# Antibody replacements at the elongation factor 1-delta interface

The target is elongation factor 1-delta: MRIGRPKKPVLIAKSSILLVCKPWDDETDMAKLEECVRSVQADGLLWGTSKLVPVGYGIRKLQIACVVEDDKVGTDLLEEEITKFEDYVNPEWIAAFNKI

The starting Fv, numbered sequentially along each of its heavy (HC) and light (LC) chains: VH: QVQLQESGPGLVKPSETLSLTCTVSGYSISSFSLYGWIRQPPGKGLEWIGSIMSSGRTYYNPSLKTRVTISVDTSKNQFSLKLSSVTAADTAVYYCARWTHFISLDEDEDDNDRYIWGQGTMVTVSS VL: QSALTQPPSASGSPGQSVTISCTGTSSGDKIGGSVSWYQQHPGKAPKLMIYEVNKRPSGVPDRFSGSKSGNTASLTVSGLQAEDEADYYCSSLQRGFRLVFGGGTKLTVL

The predicted pose of the binder on its target:
Amino acid sequence: MRIGRPKKPVLIAKSSILLVCKPWDDETDMAKLEECVRSVQADGLLWGTSKLVPVGYGIRKLQIACVVEDDKVGTDLLEEEITKFEDYVNPEWIAAFNKI
Amino acid sequence: QVQLQESGPGLVKPSETLSLTCTVSGYSISSFSLYGWIRQPPGKGLEWIGSIMSSGRTYYNPSLKTRVTISVDTSKNQFSLKLSSVTAADTAVYYCARWTHFISLDEDEDDNDRYIWGQGTMVTVSS
Amino acid sequence: QSALTQPPSASGSPGQSVTISCTGTSSGDKIGGSVSWYQQHPGKAPKLMIYEVNKRPSGVPDRFSGSKSGNTASLTVSGLQAEDEADYYCSSLQRGFRLVFGGGTKLTVL
């Protein structure tokens, strides 16, 4: 008789993403930019804390965290939905990705 | 490490379609990056043609928009340019490039690798 | 065509500093926080020297520096060396995800 294999836990692979969203200029409404980013909703997407980071020349960047379930929320979905806000979001933004 | 290589015919007849492919190696075509085409006519400056995301979403230079199609094939790790109805004014060196917006903590990505250009390919439009 | 204005040429002697300007238009293509500078030697692809106004990629000497004031970005090359003789282009990403280049500046080392 075969000895039973240990049961594998059901793993929900998740990733922590820190998005660094850039405005076009120093006149961009950063509160509205954050509102736009947070308006992106999907099953398996959870927005976290944020802050405005000054980078000089009157410009601030939005640093915003989220957690995604890898099977439900791809990075292409985030890119596609966020870049729809063309009046606010500059596509030279930076994201840091870490699996958790 | 990451390399981009342009390929395609170096000579195109007027009124035909210019078609180029950029093969990406050392890195998979990914989200949070823009993949684009820039051209430079002999002795002149740089002109952005357009860009594409891995999802297929495109952005085009308004001066070329009616003649340009950029596409991506993630299974081949390639993206491409088609420019229709060419004239002598379209003679240029064509570069493909990648601009990364995404830094993975699991990847060794240098600041040098944020904006990567291919070596360029000369395309001449002539009878 | 070129929405960003650069001087067509600049020059300096070895060891001096040279500043190249890049000015946006009054209405359409303004200088924001997405300014890059490229160096191009003849027959070569452009090489990124500065991004995000003033950041240097790894391997670019700190004698290359960038700044902006209002609608004008600047590239300063200090301690000028013979190999700095090249064409220099600014670029800026504009609303509508348009990448715009300046007309280029030929830097001559005397």

All structures and effects here are computational predictions, not measurements.

## HC loops along the target's helix and strand

Taken as a set, HC p.Leu34Phe/p.Arg57Tyr/p.Tyr59Ser with LC p.Gly96Asp is predicted to strongly disfavor binding relative to the starting design, our initial reference. The mutant cannot be placed reliably. In the reference, HC Arg57 hydrogen-bonds to target Glu80 and Thr83 and salt-bridges Glu86. Removing a positive charge from this acidic surface is a plausible cause, though no replacement is isolated.

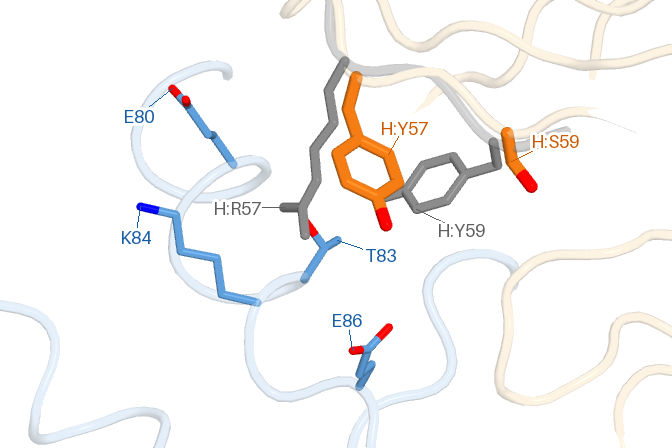
HC p.Arg57Tyr/p.Tyr59Ser near target Glu80, Thr83 and Glu86, with old side chains gray, new ones orange and target residues blue. Throughout, dashed lines are the polar contacts of just the one model drawn; a bond that most other predictions lack is treated as absent in the text.

With HC p.Arg57Pro/p.Leu105Ile introduced, predicted affinity falls. Proline has no hydrogen-bond donor and keeps none of the arginine's contacts, while nearby HC Ser55 lets go of target Glu80. HC Ile105 still rests on target Phe97 but lacks the leucine's backbone bond to it.

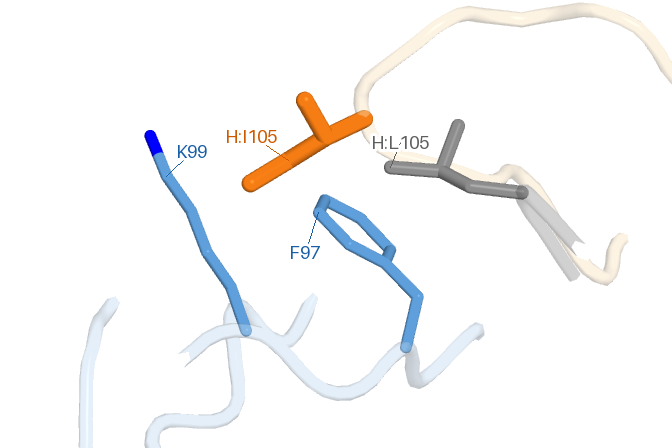
HC p.Leu105Ile near target Phe97 and Lys99, with the old binder overlaid on the new pose.

As far as modelled binding goes, HC p.Phe32Asn with LC p.Phe97Asp is very detrimental, and no trustworthy pose emerges. HC Phe32 normally nestles against target Leu19, Leu78 and Trp93, and LC Phe97 against target Trp24, Glu86 and Pro91. Stripping out both rings, while adding an acid near a glutamate, may be too much.

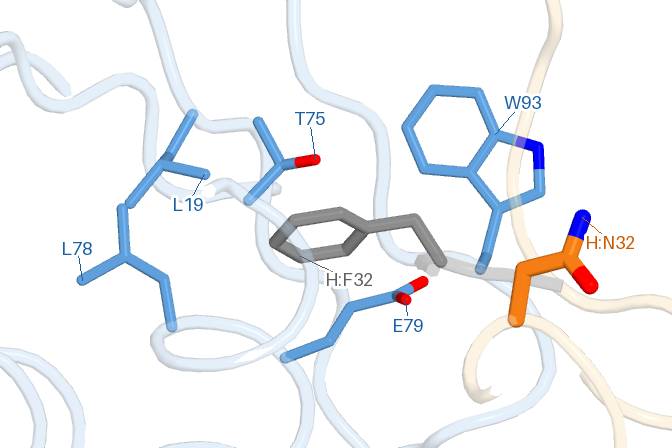
HC p.Phe32Asn among target Leu19, Thr75, Leu78, Glu79 and Trp93.

With HC p.Leu105Ala and LC p.Asn54Asp, the predicted complex seems about as tightly bound. The alanine still touches target Phe97, without the backbone bond, and the aspartate keeps the hydrogen bond to target Tyr57. HC 105 apparently needs little bulk, which points toward the proline as the earlier problem. The reference stays unchanged.

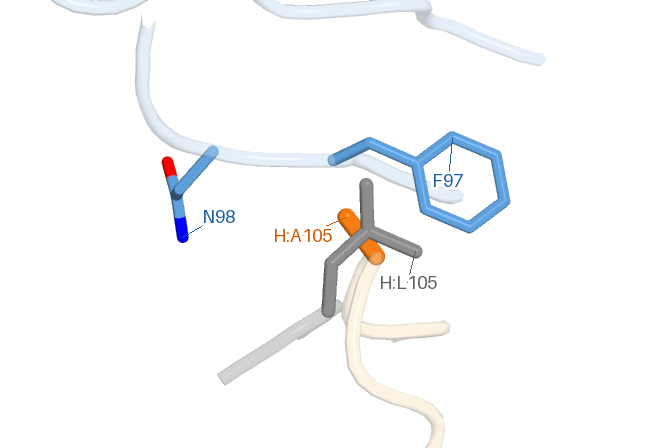
HC p.Leu105Ala beside target Phe97 and Asn98.

## Around target Trp24 and Pro91

Taken together, LC p.Ser34Lys/p.Asn54Ser/p.Leu93Ile/p.Arg95Ile is computed to disfavor binding sharply. No dependable pose remains to inspect, but plenty is at stake: LC Ser34 bonds to target Asn90, LC Asn54 to target Tyr57, LC Leu93 fits against target Trp24 and Pro91, and LC Arg95 pairs with target Asp25.

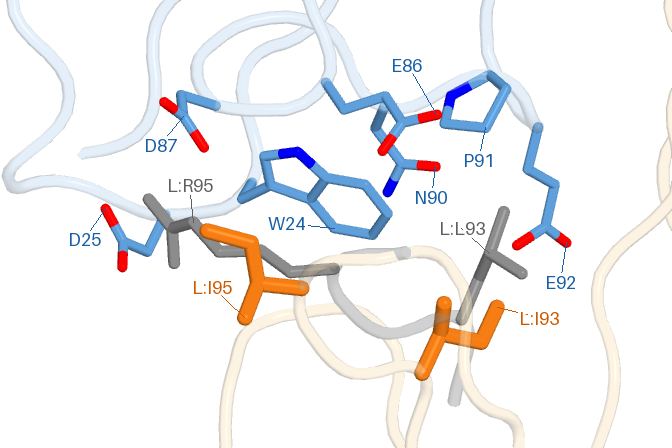
LC p.Leu93Ile/p.Arg95Ile near target Trp24, Asp25, Pro91 and Glu92.

With HC p.Arg57Asn/p.His101Leu introduced, expected affinity drops steeply and the binding mode becomes uncertain. Asparagine is too short and neutral to reproduce the arginine's bridge to target Glu86. The leucine displaces a histidine lying against target Glu92 and Trp93, so either replacement could contribute.

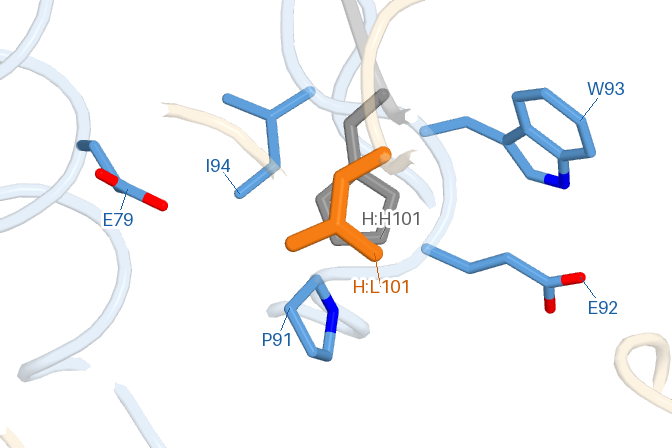
HC p.His101Leu near target Pro91, Glu92, Trp93 and Ile94.

For predicted binding, LC p.Gly33Ile/p.Val53Ile is beneficial, and both replacements enter the reference. The glycine only grazes the target, whereas LC Ile33 fills space among target Lys22, Pro23, Trp24, Val55, Ile59 and Lys61 and forms a backbone hydrogen bond with Trp24. LC 53 leans on target Tyr57 either way. New nonpolar packing at LC 33 is the likelier explanation, although the two are not separated.

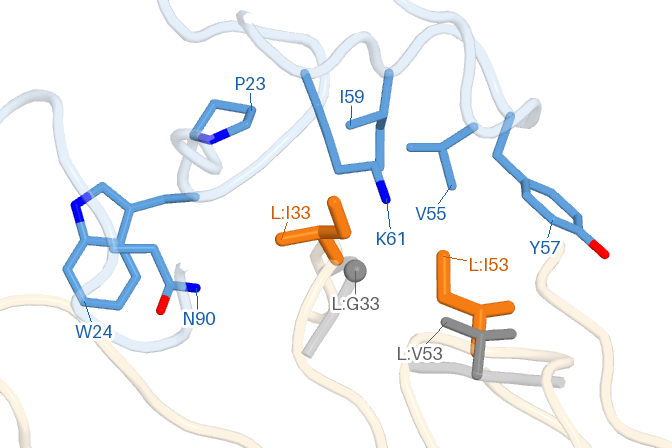
LC p.Gly33Ile/p.Val53Ile with target Trp24, Val55, Tyr57 and Ile59.

With HC p.Ser31Arg/p.Met53Asn/p.Thr100Arg and LC p.Arg95Leu, the modelled complex seems more loosely bound. HC Arg31 trades hydrogen bonds for a salt bridge to target Asp76, but LC Leu95 forfeits the one to target Asp25. HC Asn53 leaves target Glu79 and Thr83, and HC Arg100 leaves target Glu92. A new positive charge evidently does not guarantee a partner, even on an acidic target.

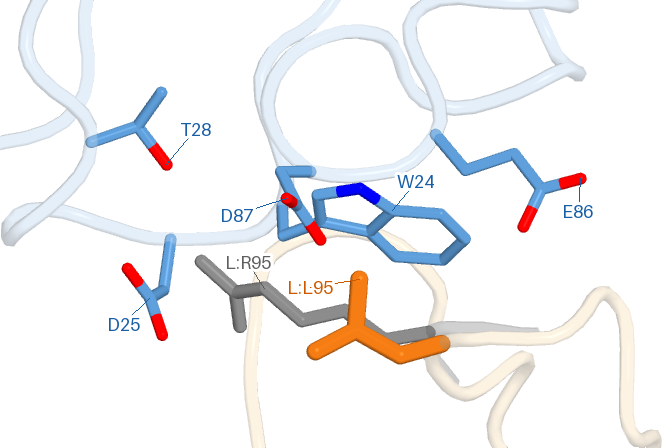
LC p.Arg95Leu near target Trp24, Asp25 and Asp87.

Taken as a pair, HC p.Thr100Arg and LC p.Ile33Val appear binding-neutral in the prediction, so neither is kept. The arginine again finds no lasting partner. Valine covers less surface than isoleucine but retains target Trp24, Ile59 and the backbone bond, suggesting that these are the core of the contact.

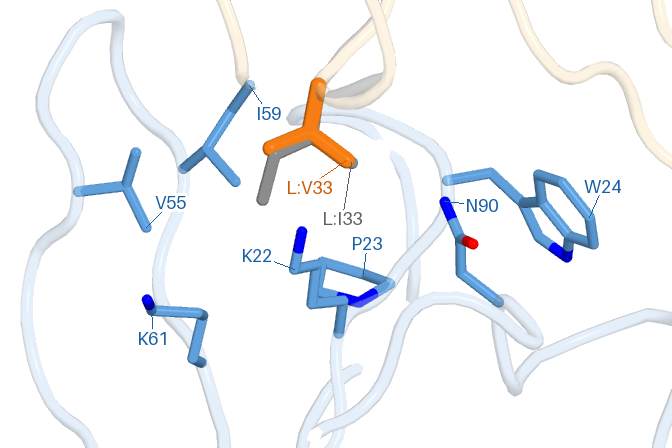
LC p.Ile33Val beside target Lys22, Trp24, Val55 and Ile59.

## CDR-H3 and the surrounding loops

With HC p.Ser33Phe/p.Ile103Tyr/p.Leu105Asp and LC p.Gly32Trp introduced, computed affinity falls a long way. HC Tyr103 preserves the contacts with target Ile94 and Ala95, and HC Phe33 adds little. HC Asp105 abandons target Leu18, Val20 and Ala96, a greasy patch that the leucine now occupies and that poorly suits a charge. LC Trp32 reaches target Trp24 and Asp25, but neighboring LC Ile33 loses its backbone bond, perhaps through crowding.

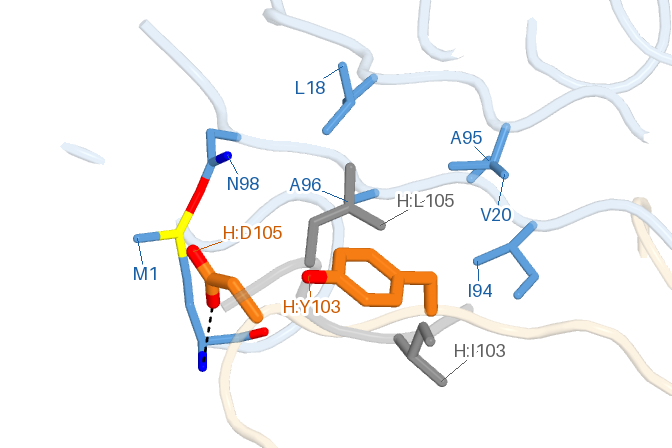
HC p.Ile103Tyr/p.Leu105Asp near target Leu18, Val20, Ile94 and Ala96.

As far as predicted binding goes, HC p.Ser31His/p.His101Leu with LC p.Gln94Glu/p.Phe97Val is neutral and is not carried forward. HC His31 drops the bonds to target Thr75 and Asp76, while HC Leu101 picks up target Pro91 and HC Tyr59 gains a bond to target Glu86. LC Val97 keeps most of the ring's contacts, and LC 94 remains peripheral. Leucine is thus tolerated at HC 101 here, casting more suspicion on its earlier companion, HC p.Arg57Asn.

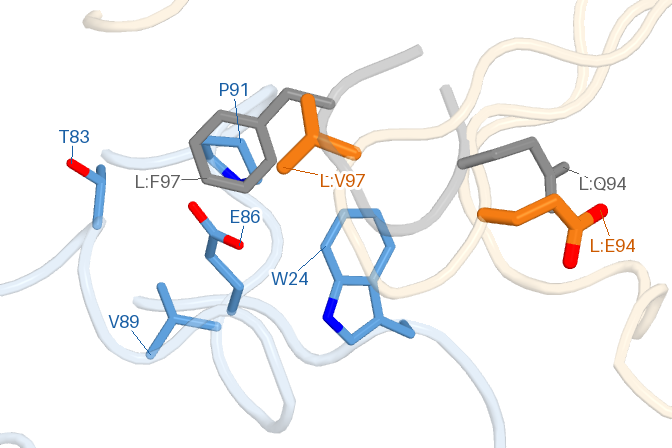
LC p.Gln94Glu/p.Phe97Val near target Trp24, Glu86 and Pro91.

With LC p.Ile33Asn/p.Glu52Gln/p.Leu93Lys/p.Arg95Leu, the complex is predicted to be far more loosely bound, with no convincing pose. Polar side chains replace both aliphatic contacts on target Trp24. The mutant also removes the charges pairing LC Glu52 with target Lys22 and Lys61, and LC Arg95 with target Asp25. Any of these could matter.

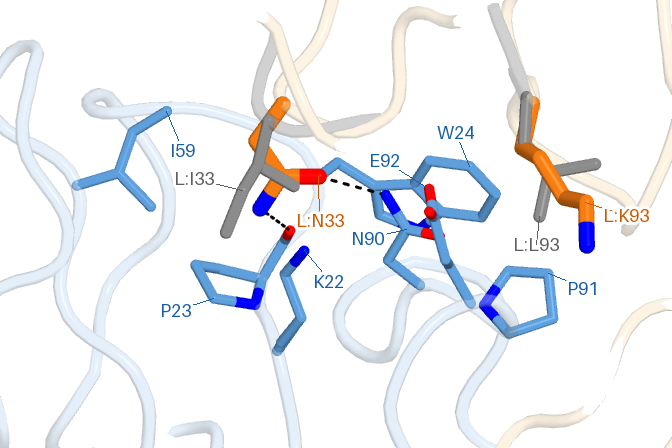
LC p.Ile33Asn/p.Leu93Lys near target Trp24, Ile59 and Pro91.

Taken together, HC p.Ser31Pro/p.Tyr59Phe/p.His101Tyr and LC p.Ser34Asn are expected to disfavor binding heavily. HC Tyr101 actually gains a bond to target Glu79 and packing around target Trp93, and LC Asn34 keeps the serine's bonds. However, HC Pro31 loses its position's hydrogen bonds, HC Phe59 drifts out of contact, and HC Ser55 and Arg57 release target Glu80. Those losses may outweigh the gains, but hardly explain so large a drop.

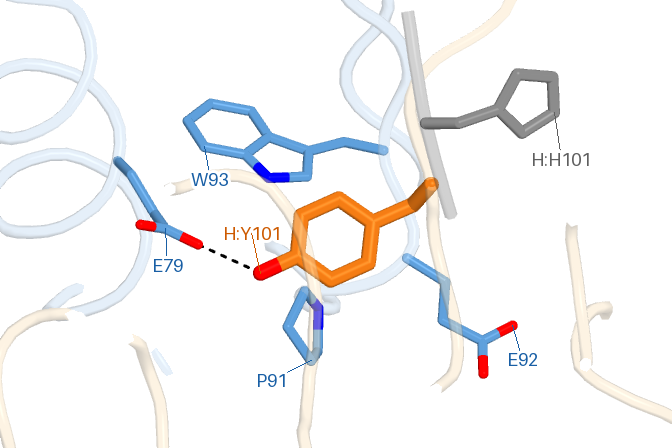
HC p.His101Tyr with target Glu79, Pro91, Glu92 and Trp93.

## The acidic rim and its neighbors

With HC p.Ser31Arg/p.Met53Phe and LC p.Gly96Lys/p.Phe97Asn introduced, predicted affinity rises, giving a new reference with all four. LC Lys96 forms a salt bridge to target Asp87 where glycine made no steady contact. HC Phe53 settles on target Pro91, rather than the methionine's Glu79 and Thr83, while LC Asn97 retains only Pro91. HC Tyr59 gains a bond to target Glu86, and HC Arg31 merely brushes target Asp76. The new charge pair and aromatic packing are plausible contributors, but neither is isolated.

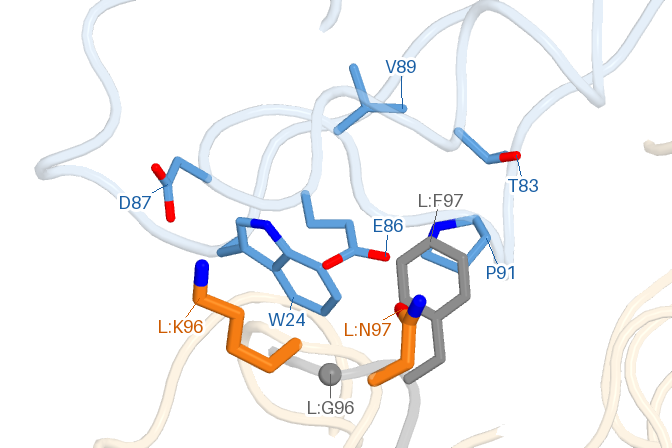
LC p.Gly96Lys/p.Phe97Asn near target Glu86, Asp87 and Pro91.

For modelled binding, HC p.Phe53Tyr/p.Ser55Pro/p.Arg57Asn/p.Glu107Ile is detrimental. HC Tyr53 stays on target Pro91, and HC 107 is out of contact either way. HC Pro55 cannot make the serine's bond to target Glu80, and HC Asn57 gives up the salt bridges to target Glu80 and Glu86. Dismantling this polar network is the likely cost.

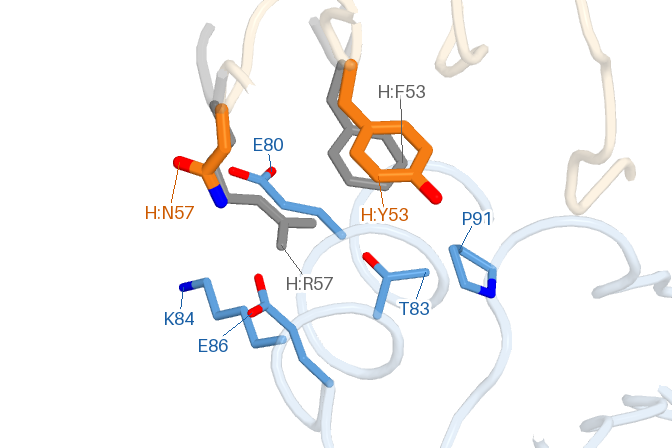
HC p.Phe53Tyr/p.Arg57Asn with target Glu80, Thr83, Glu86 and Pro91.

With HC p.Phe102Pro/p.Tyr115Phe, the computed complex seems about as tightly bound, and the reference stands. The proline sheds the ring's packing on target Thr75, Glu79 and Ala96, and HC Phe115 still touches target Glu92 without the hydroxyl bond. The contacts do not explain why this costs so little.

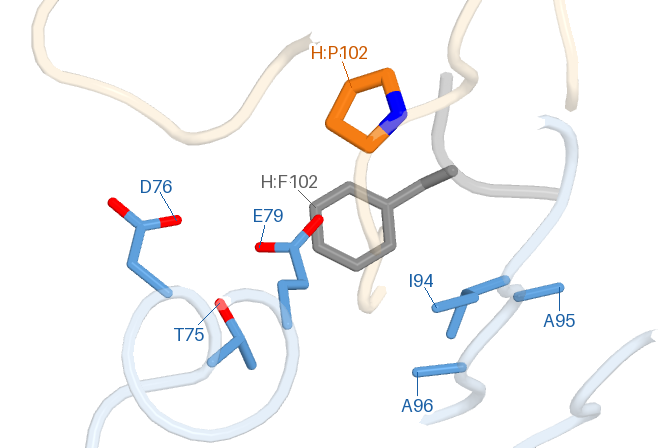
HC p.Phe102Pro near target Thr75, Glu79, Ile94 and Ala96.

## What the target favors

The best design carries HC p.Ser31Arg/p.Met53Phe and LC p.Gly33Ile/p.Val53Ile/p.Gly96Lys/p.Phe97Asn. It is predicted to bind far better than the start, with a confidently modelled interface.

Its sequence is: VH: QVQLQESGPGLVKPSETLSLTCTVSGYSISRFSLYGWIRQPPGKGLEWIGSIFSSGRTYYNPSLKTRVTISVDTSKNQFSLKLSSVTAADTAVYYCARWTHFISLDEDEDDNDRYIWGQGTMVTVSS VL: QSALTQPPSASGSPGQSVTISCTGTSSGDKIGISVSWYQQHPGKAPKLMIYEINKRPSGVPDRFSGSKSGNTASLTVSGLQAEDEADYYCSSLQRKNRLVFGGGTKLTVL

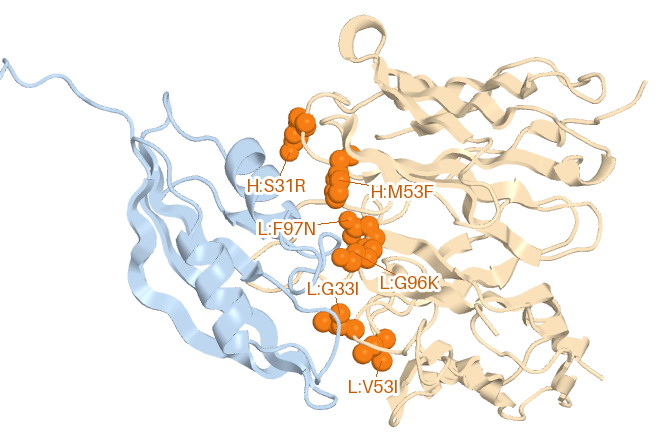
The final complex, with the target pale blue, the binder pale orange and side chains differing from the start as orange spheres.

The predictions favor nonpolar packing surrounded by well-placed charges. Target Trp24 suits a branched aliphatic residue at LC 33, isoleucine or valine, with leucine at LC 93. Aromatics at HC 32 and HC 53 cover the target's helix and Pro91, respectively, while nonpolar HC 103 and HC 105 line its strand.

Around these, the models favor arginine at HC 57 for target Glu80 and Glu86, arginine at LC 95 for target Asp25, and lysine at LC 96 for target Asp87. Hydroxyls at HC 55 and HC 59 support that network, and LC Glu52 complements target Lys22.

Every mutant replacing HC Arg57, LC Leu93 or LC Arg95 is predicted to bind less well, though always alongside other replacements. HC 31, HC 102 and LC 97 look more forgiving. On these predictions, avoid removing the paired arginines, putting polar or charged groups on the nonpolar patches, adding acids at LC 96 or LC 97, and placing bulk at LC 32.